Client: The target is a DUF3168 domain-containing protein from Alphaproteobacteria: MTDAALELQKAVFGALAANAALVSALGGRKLHDLAPVRTAYPYVTFGPASTHDWSTDTEEGDEHFFTINVWSSGKGRSEALQLMGLIETALAALPAAITPYVLVNLRRESREIRFDEDLAAYHGLMRFRAVTEPA

The starting nanobody, numbered sequentially along its chain, is: QVQLQESGGGLVQPGGSLRLSCAASGSISRINSMGWYRQTPGNQRELVATILKTGSTYYADSLKGRFTISRENAENTVYLQMNSLKPEDTAIYYCKYWIYDSYDRIRSYWGQGTQVTVSS

A model of the two together, with the target as the first chain:
Amino acid sequence: MTDAALELQKAVFGALAANAALVSALGGRKLHDLAPVRTAYPYVTFGPASTHDWSTDTEEGDEHFFTINVWSSGKGRSEALQLMGLIETALAALPAAITPYVLVNLRRESREIRFDEDLAAYHGLMRFRAVTEPA
Amino acid sequence: QVQLQESGGGLVQPGGSLRLSCAASGSISRINSMGWYRQTPGNQRELVATILKTGSTYYADSLKGRFTISRENAENTVYLQMNSLKPEDTAIYYCKYWIYDSYDRIRSYWGQGTQVTVSS
Repeated sequence: MTDAALELQKAVFGALAANAALVSALGGRKLHDLAPVRTAYPYVTFGPASTHDWSTDTEEGDEHFFTINVWSSGKGRSEALQLMGLIETALAALPAAITPYVLVNLRRESREIRFDEDLAAYHGLMRFRAVTEPA
Repeated sequence: QVQLQESGGGLVQPGGSLRLSCAASGSISRINSMGWYRQTPGNQRELVATILKTGSTYYADSLKGRFTISRENAENTVYLQMNSLKPEDTAIYYCKYWIYDSYDRIRSYWGQGTQVTVSS
């Protein structure tokens, strides 16, 4: 049986890549674990993730925390805000079926924007929590 | 404390339909996801359908478009529309809610169960 964290990561990537509006706003399929050195803005990176046993007396499952980063060199915050909104829309379409698991909870915990002076770019940081159970 | 109550079960002929509902009471302001499970004698509960707060749904493969899960957020109620019922659908059906508690931990709660019997 494949790992729940791996199947969730695949599903998240797939949902983002399948959202035509997000891909268009990025100027391509610019979704990276580790962005190439000269990746043109805007783009998305997957940040830190953790998985923890989510057990009750009656069922087994995992609780996942993961992050998604938006990088934007626009003149203000509007491109980063748009991209974060498109990410939320894409993840709202995330299928509950993550075979052999079922996604039984998904919530955006926070989102924030900061200007990164070293990169001269806006950084949109999104944090998510999910729960999966075996199907 | 959260309390869940199913209704709408009963006896039905093959090919018939039933609509199950499950209502939550108690400290319910933080409901996230809802679902339906079923159990036959001597077997573990099996997942039937889930609906996320986002509206995304999951259905067990064996149902193949015969069942539809929906939710009414204003009344904290989940429904299961069961069509084209077959004898193998005979089971006790349980609703399950996933709720965030006052410490922001996700918790799950089960209903009491409602019997669905499909026989000619």

Consultant: All structures and outcomes here are computed predictions, not measurements.

Client: The first step swaps S29D and T54S into the binder. What happens?

Consultant: S29 in CDR1 has no lasting target contact, while T54 in CDR2 rests against the target's helical A92. Predicted binding is essentially unchanged, so the starting design remains the current lead. S54 still touches A92 and hydrogen-bonds to its backbone, while D29 finds no partner.

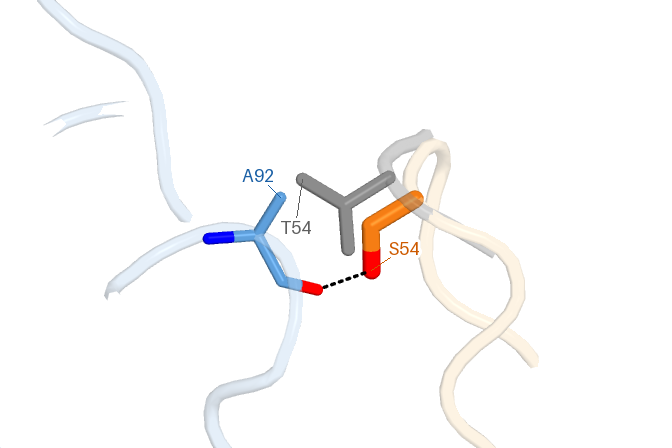
T54S beside target A92, with the old side chain gray, the new one orange and target residues blue. Each close-up shows one of several predicted models, with close polar atoms joined by dashes; a bond that most other predictions lack is treated as absent in the text.

Client: What about K96H with I106T, both in CDR3?

Consultant: K96 forms salt bridges with target E59 and E133. I106 lies against target W54, N105 and V131, its backbone hydrogen-bonding to W54. The pair is predicted to be very harmful. No reliable binding arrangement emerges, perhaps because histidine is mostly uncharged and threonine offers less hydrophobic surface.

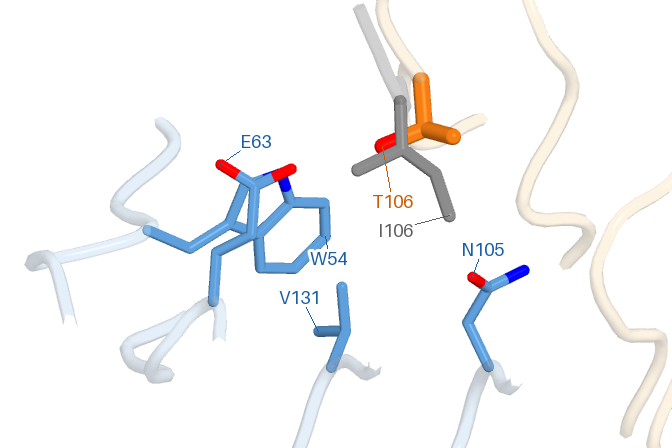
I106T laid onto the earlier design's pose, near target W54, E63, N105 and V131.

Client: And T54S together with I99G?

Consultant: T54 touches target A92, and I99 in CDR3 has no regular partner. Predicted binding is improved, and both swaps enter the current lead. S54 only grazes A92, G99 makes no stable contact, and binder N32 loses its hydrogen bond to target N105. These contacts don't explain the gain.

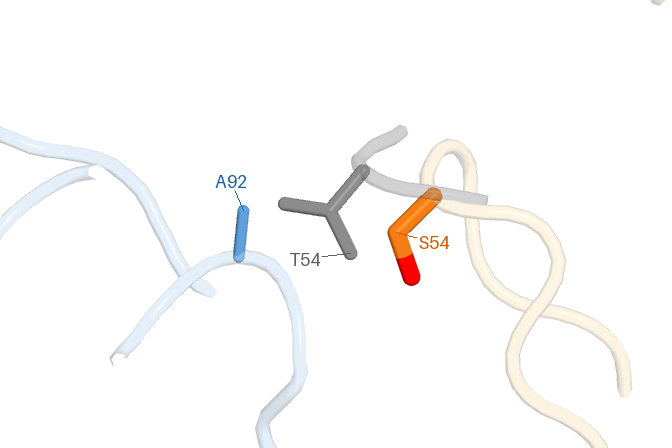
T54S next to target A92.

Client: How does I31V with Y100F fare?

Consultant: I31 in CDR1 leans on target R107. Y100 in CDR3 covers target N105, R107 and R129, hydrogen-bonding to N105. This variant is expected to be a much weaker binder. V31 loses contact and F100 keeps only R107, suggesting that the trimmed side chains hold these strands less well.

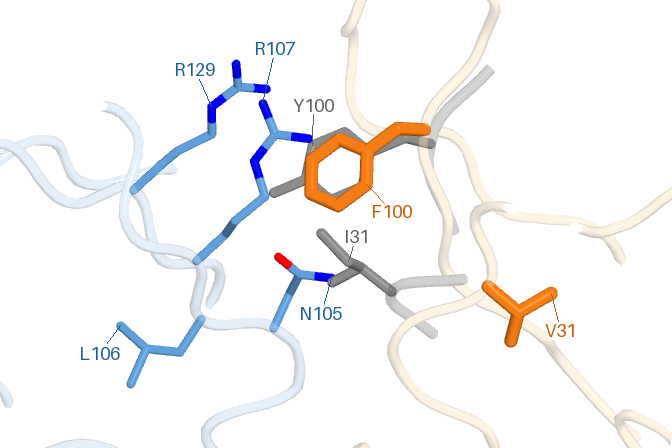
Y100F and I31V with target N105, L106, R107 and R129.

Client: Suppose the swaps are S56E and I106Y.

Consultant: In the current lead, S56 in CDR2 hydrogen-bonds to the backbone of target A96, and I106 meets target W54, N105 and V131. Predicted binding is sharply reduced. The model cannot place the binder confidently. Both replacements are larger, so crowding is plausible at either site.

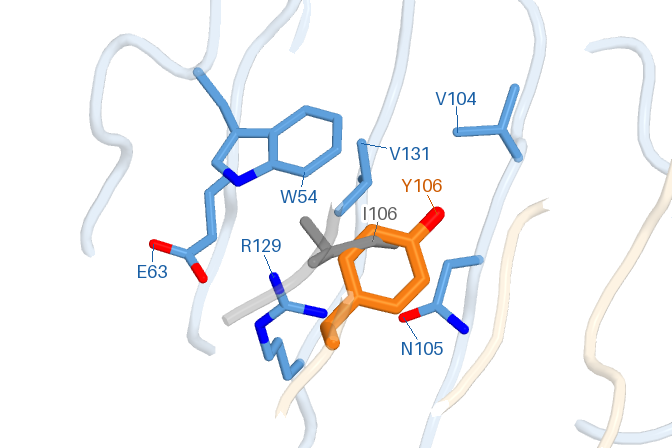
I106Y among target W54, E63, V104, N105, R129 and V131.

Client: What comes of S29D plus I31Y?

Consultant: S29 has no steady partner, and I31 touches target R107. This step is predicted to be helpful and becomes the current lead. Y31 lies against R107 and bonds through its backbone to target N105, while D29 stays free. Binder S33 gains a hydrogen bond to N105, and Y100 trades its N105 bond for one to target E63. CDR1 may now sit better along the strand.

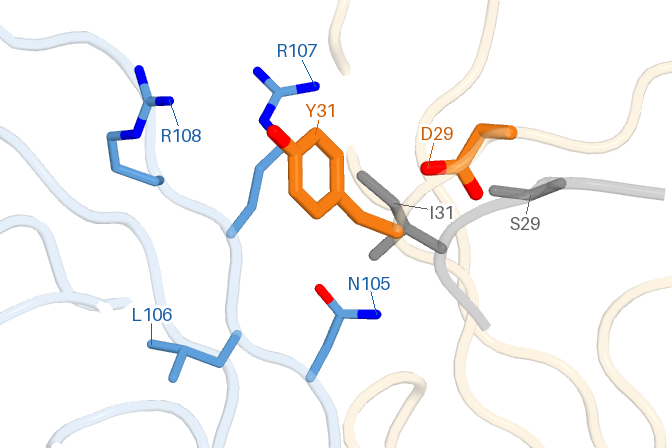
I31Y and S29D with target N105, L106, R107 and R108.

Client: What does Y58R do alongside Y100F?

Consultant: Y58 in CDR2 covers target A96, A97 and V102. Y100 bonds to target E63 and rests on R107 and R129. By the model, this design is far less likely to bind. It has no dependable pose. Putting charge on a nonpolar patch and removing a bonding hydroxyl could both contribute.

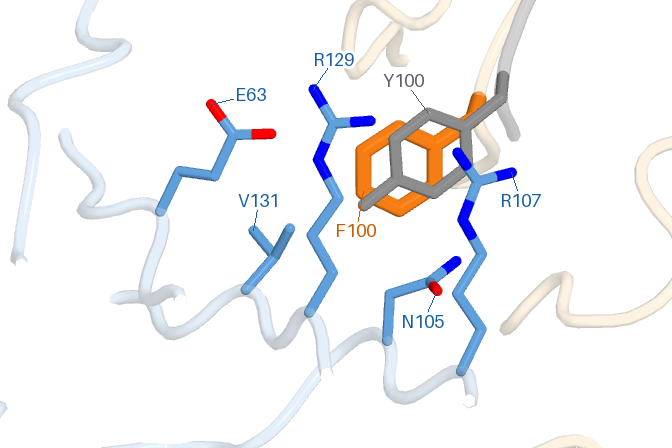
Y100F with target E63, N105, R107, R129 and V131.

Client: And if Y100F is paired with S33Y?

Consultant: Y100 has those same partners, and S33 in CDR1 hydrogen-bonds to target N105 and the backbone of V104. The combination is predicted to be severely harmful. No convincing complex forms in the model. Tyrosine may not fit where serine approaches the strand, though its effect isn't isolated.

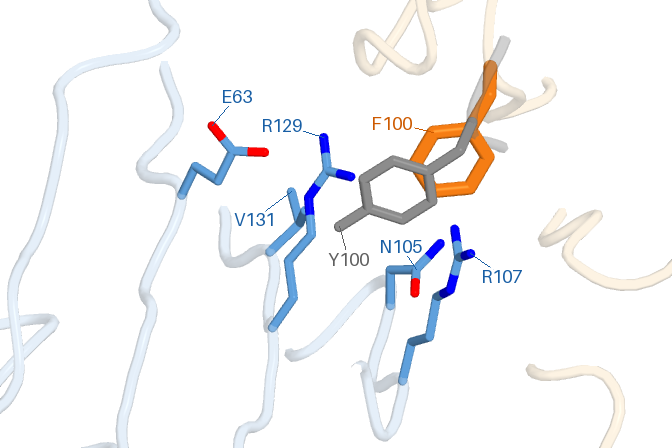
Y100F near target E63, N105, R107, R129 and V131.

Client: How about T57I and D104K?

Consultant: T57 in CDR2 brushes target A96. D104 in CDR3 forms salt bridges with target R107 and R129, but sits near the like-charged E109. The swaps are predicted to be harmless, without a clear gain, so the current lead stays. I57 still brushes A96. K104 pairs with E109 and keeps a backbone bond to R129, while binder D29 picks up R107. This mixed-charge patch seems to accommodate either sign.

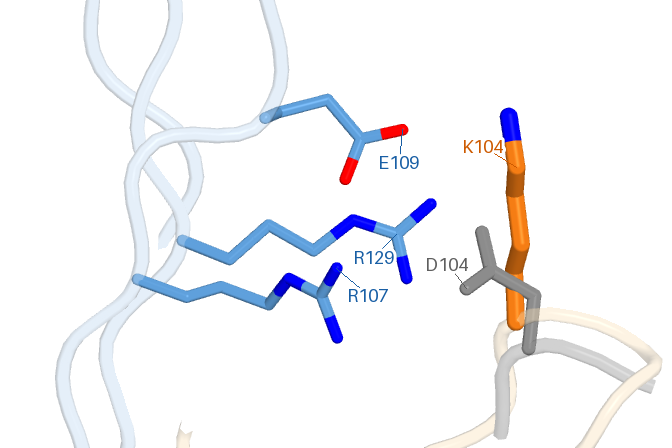
D104K with target R107, E109 and R129.

Client: What follows from W98M with Y100W?

Consultant: W98 in CDR3 sits against target W54, V104 and E133, hydrogen-bonding to E133. Y100 contacts target E63, R107 and R129. Predicted binding is reduced. M98 touches target W54, V104, N105 and V131, and both new residues bond to N105, but their predecessors' bonds to E133 and E63 are gone. Binder I106 also loses its backbone bond to W54. The new contacts apparently don't repay these losses.

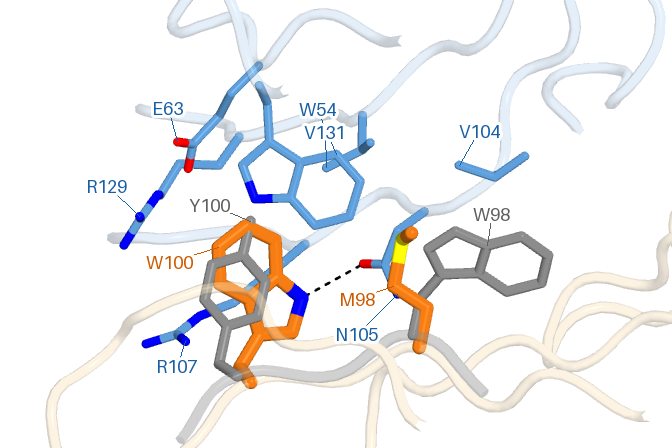
W98M and Y100W with target W54, E63, V104, N105, R107, R129 and V131.

Client: Take L52V and S54R, both in CDR2.

Consultant: L52 nestles against target A96, L103, V104 and N105, while S54 bonds to the backbone of target A92. A much weaker binder is expected. V52 only skims L103 and V104, and R54 hardly meets A92. Valine may be too short for this patch, and arginine too bulky beside the helix.

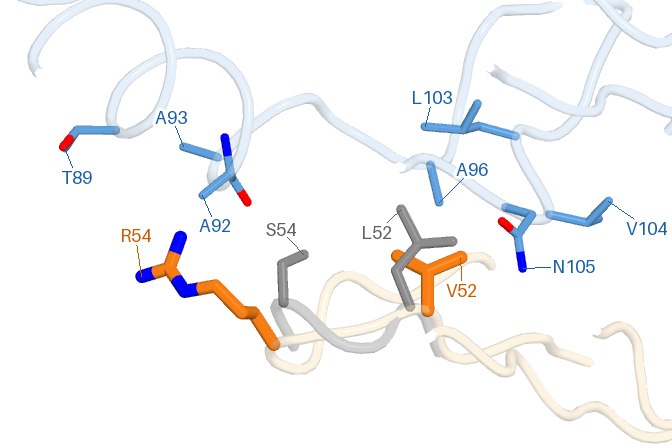
L52V and S54R with target residues including A92, A96, L103 and V104.

Client: What is the prediction for S33L with W98T?

Consultant: S33 bonds to target V104 and N105, and W98 contacts target W54, V104 and E133. Binding is far less likely, by the model. The binder's placement is uncertain, but leucine cannot make serine's side-chain hydrogen bonds, and threonine probably cannot fill the space of a tryptophan.

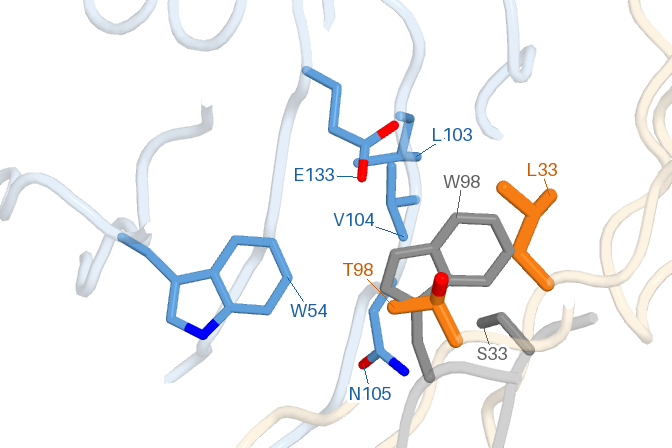
W98T and S33L with target W54, L103, V104, N105 and E133.

Client: And for L52I with Y58R?

Consultant: Together, L52 and Y58 cover target A96, A97 and V102 through N105. Predicted binding is greatly reduced. I52 has no stable contact, R58 reaches only A96, and binder Y37 loses its hydrogen bond to target E133. The patch may need leucine's particular shape, tyrosine's ring, or both.

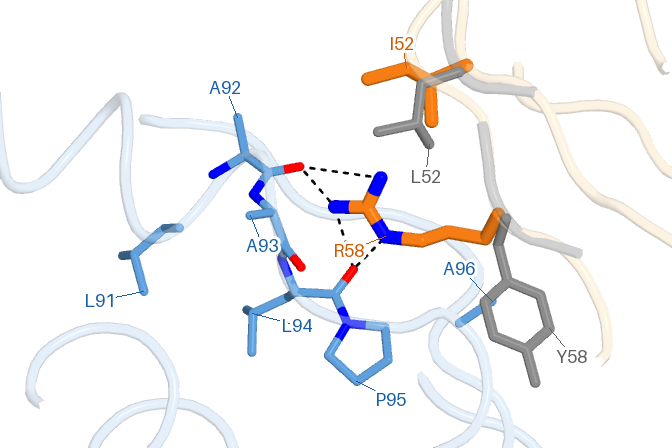
Y58R and L52I, with the old binder laid onto the new pose, beside target L91 through A96.

Client: Where do Y31D and S108N take the design?

Consultant: Y31 lies on target R107 and bonds to N105, while S108 in CDR3 touches target W54. This step is predicted to be harmful. Both replacements keep those contacts, and D31 adds a salt bridge to R107. However, binder D104 loses its own bridge to R107, and binder S33 and S54 each lose a hydrogen bond. The added acid may simply compete for the arginine.

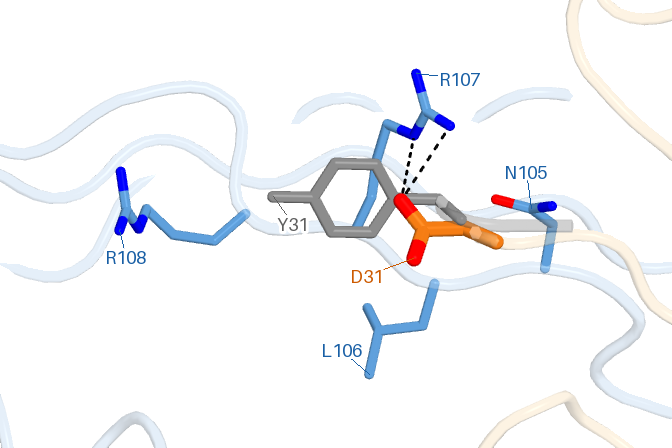
Y31D with target N105, L106, R107 and R108.

Client: What about Y31I with Y103L?

Consultant: Y31 contacts target N105 and R107, while Y103 in CDR3 has no lasting partner. The variant is expected to be a weaker binder. Neither new residue holds on to the target, so losing the Y31 contacts is the likelier cause.

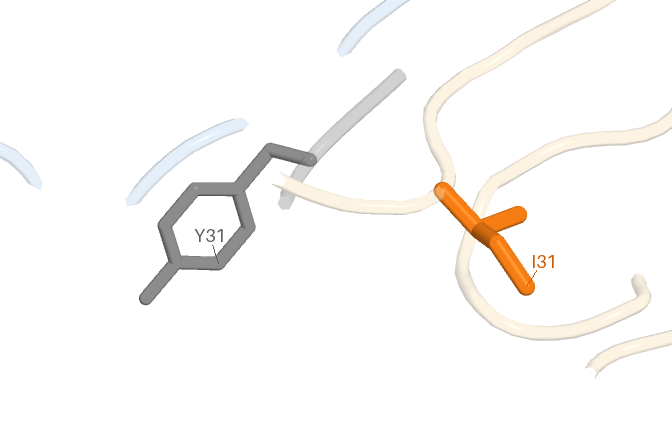
Y31I, with the old binder laid onto the new pose and no target residue near enough to draw.

Client: And Y103L with Y100Q?

Consultant: Y103 is unengaged, while Y100 bonds to target E63 and rests on R107 and R129. This design is more likely to bind, by the model, and becomes the current lead. Q100 touches and hydrogen-bonds to R107, and binder L103 stays free. Binder D29 gains a salt bridge to R107 and I106 reaches R129. Binder D104 loses both salt bridges but also its closeness to target E109. Glutamine may let this charged patch settle differently, though neither swap is tested alone.

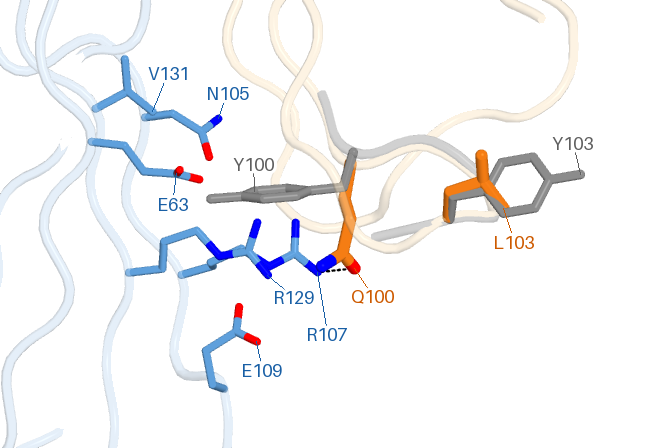
Y100Q and Y103L with target E63, N105, R107, E109, R129 and V131.

Client: How do Y31F and L52D fare?

Consultant: Y31 meets target N105 and R107, and L52 sits against target A96, L103 and V104. The pair is predicted to be highly harmful. The model finds no trustworthy pose. Burying aspartate against nonpolar residues seems more costly than removing a hydroxyl, although the two effects aren't separated.

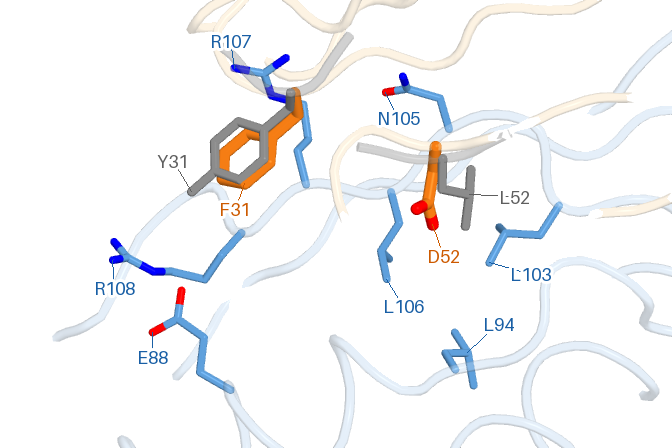
L52D and Y31F laid onto the earlier design's pose, with target residues including L94, L103, N105 and R107.

Client: What happens with N32Q and S108H?

Consultant: N32 in CDR1 lightly touches target N105, and S108 rests on target W54. Predicted binding is much reduced. Q32 has no stable contact. H108 still meets W54, but binder I106 and W110 lose their hydrogen bonds to target W54 and T58, respectively. The larger side chains may displace their neighbours.

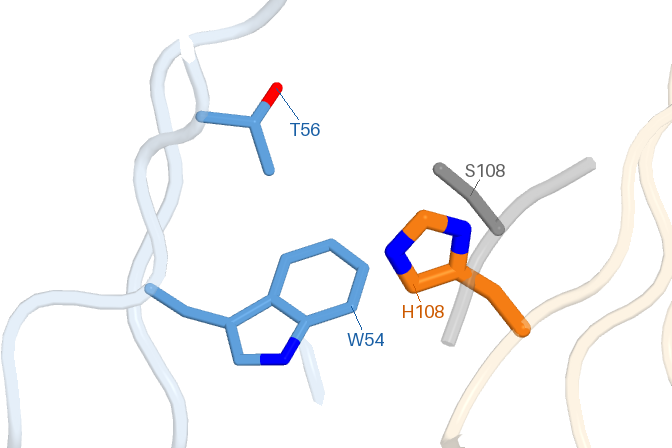
S108H with target W54 and T56.

Client: Which design is best overall?

Consultant: The one carrying S29D, I31Y, T54S, I99G, Y100Q and Y103L. It is expected to be a much stronger binder than the start, and its interface is confidently predicted: QVQLQESGGGLVQPGGSLRLSCAASGSIDRYNSMGWYRQTPGNQRELVATILKSGSTYYADSLKGRFTISRENAENTVYLQMNSLKPEDTAIYYCKYWGQDSLDRIRSYWGQGTQVTVSS

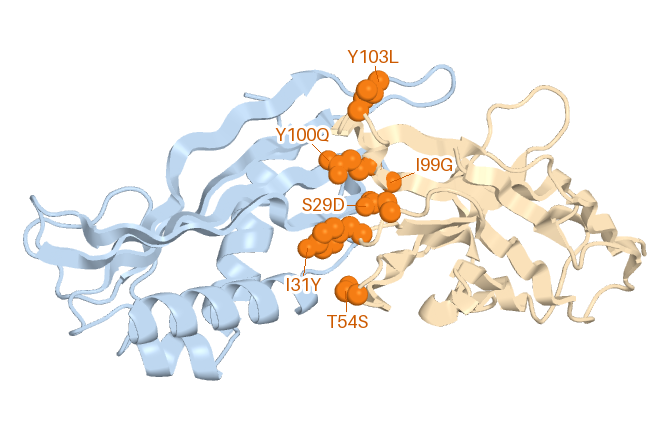
The whole final complex, with the target pale blue, the binder pale orange and side chains that differ from the start as orange spheres.

Client: What does this target want from a binder?

Consultant: The predictions favor nonpolar cover for target A96, A97 and V102 through V104, supplied by binder L52 and Y58. Large hydrophobic side chains at binder W98 and I106 cover the area around target W54 and V131. Target E133 takes a positive charge from binder K96 and hydrogen bonds from Y37 and W98.

Along the target's strand from V104 to R107, they favor a small hydrogen-bonding serine at binder position 33, tyrosine at 31 and glutamine at 100, with D29 nearby to pair with R107. Binder position 104 appears to tolerate either charge.

Because the swaps come in pairs, individual blame is tentative. Still, the predictions favor avoiding charge at binder positions 52 and 58, beta-branched residues at 52, smaller side chains at 98, and added bulk at 33, 54, 56, 106 and 108. They also favor keeping the charge at 96 and avoiding phenylalanine or tryptophan at 100.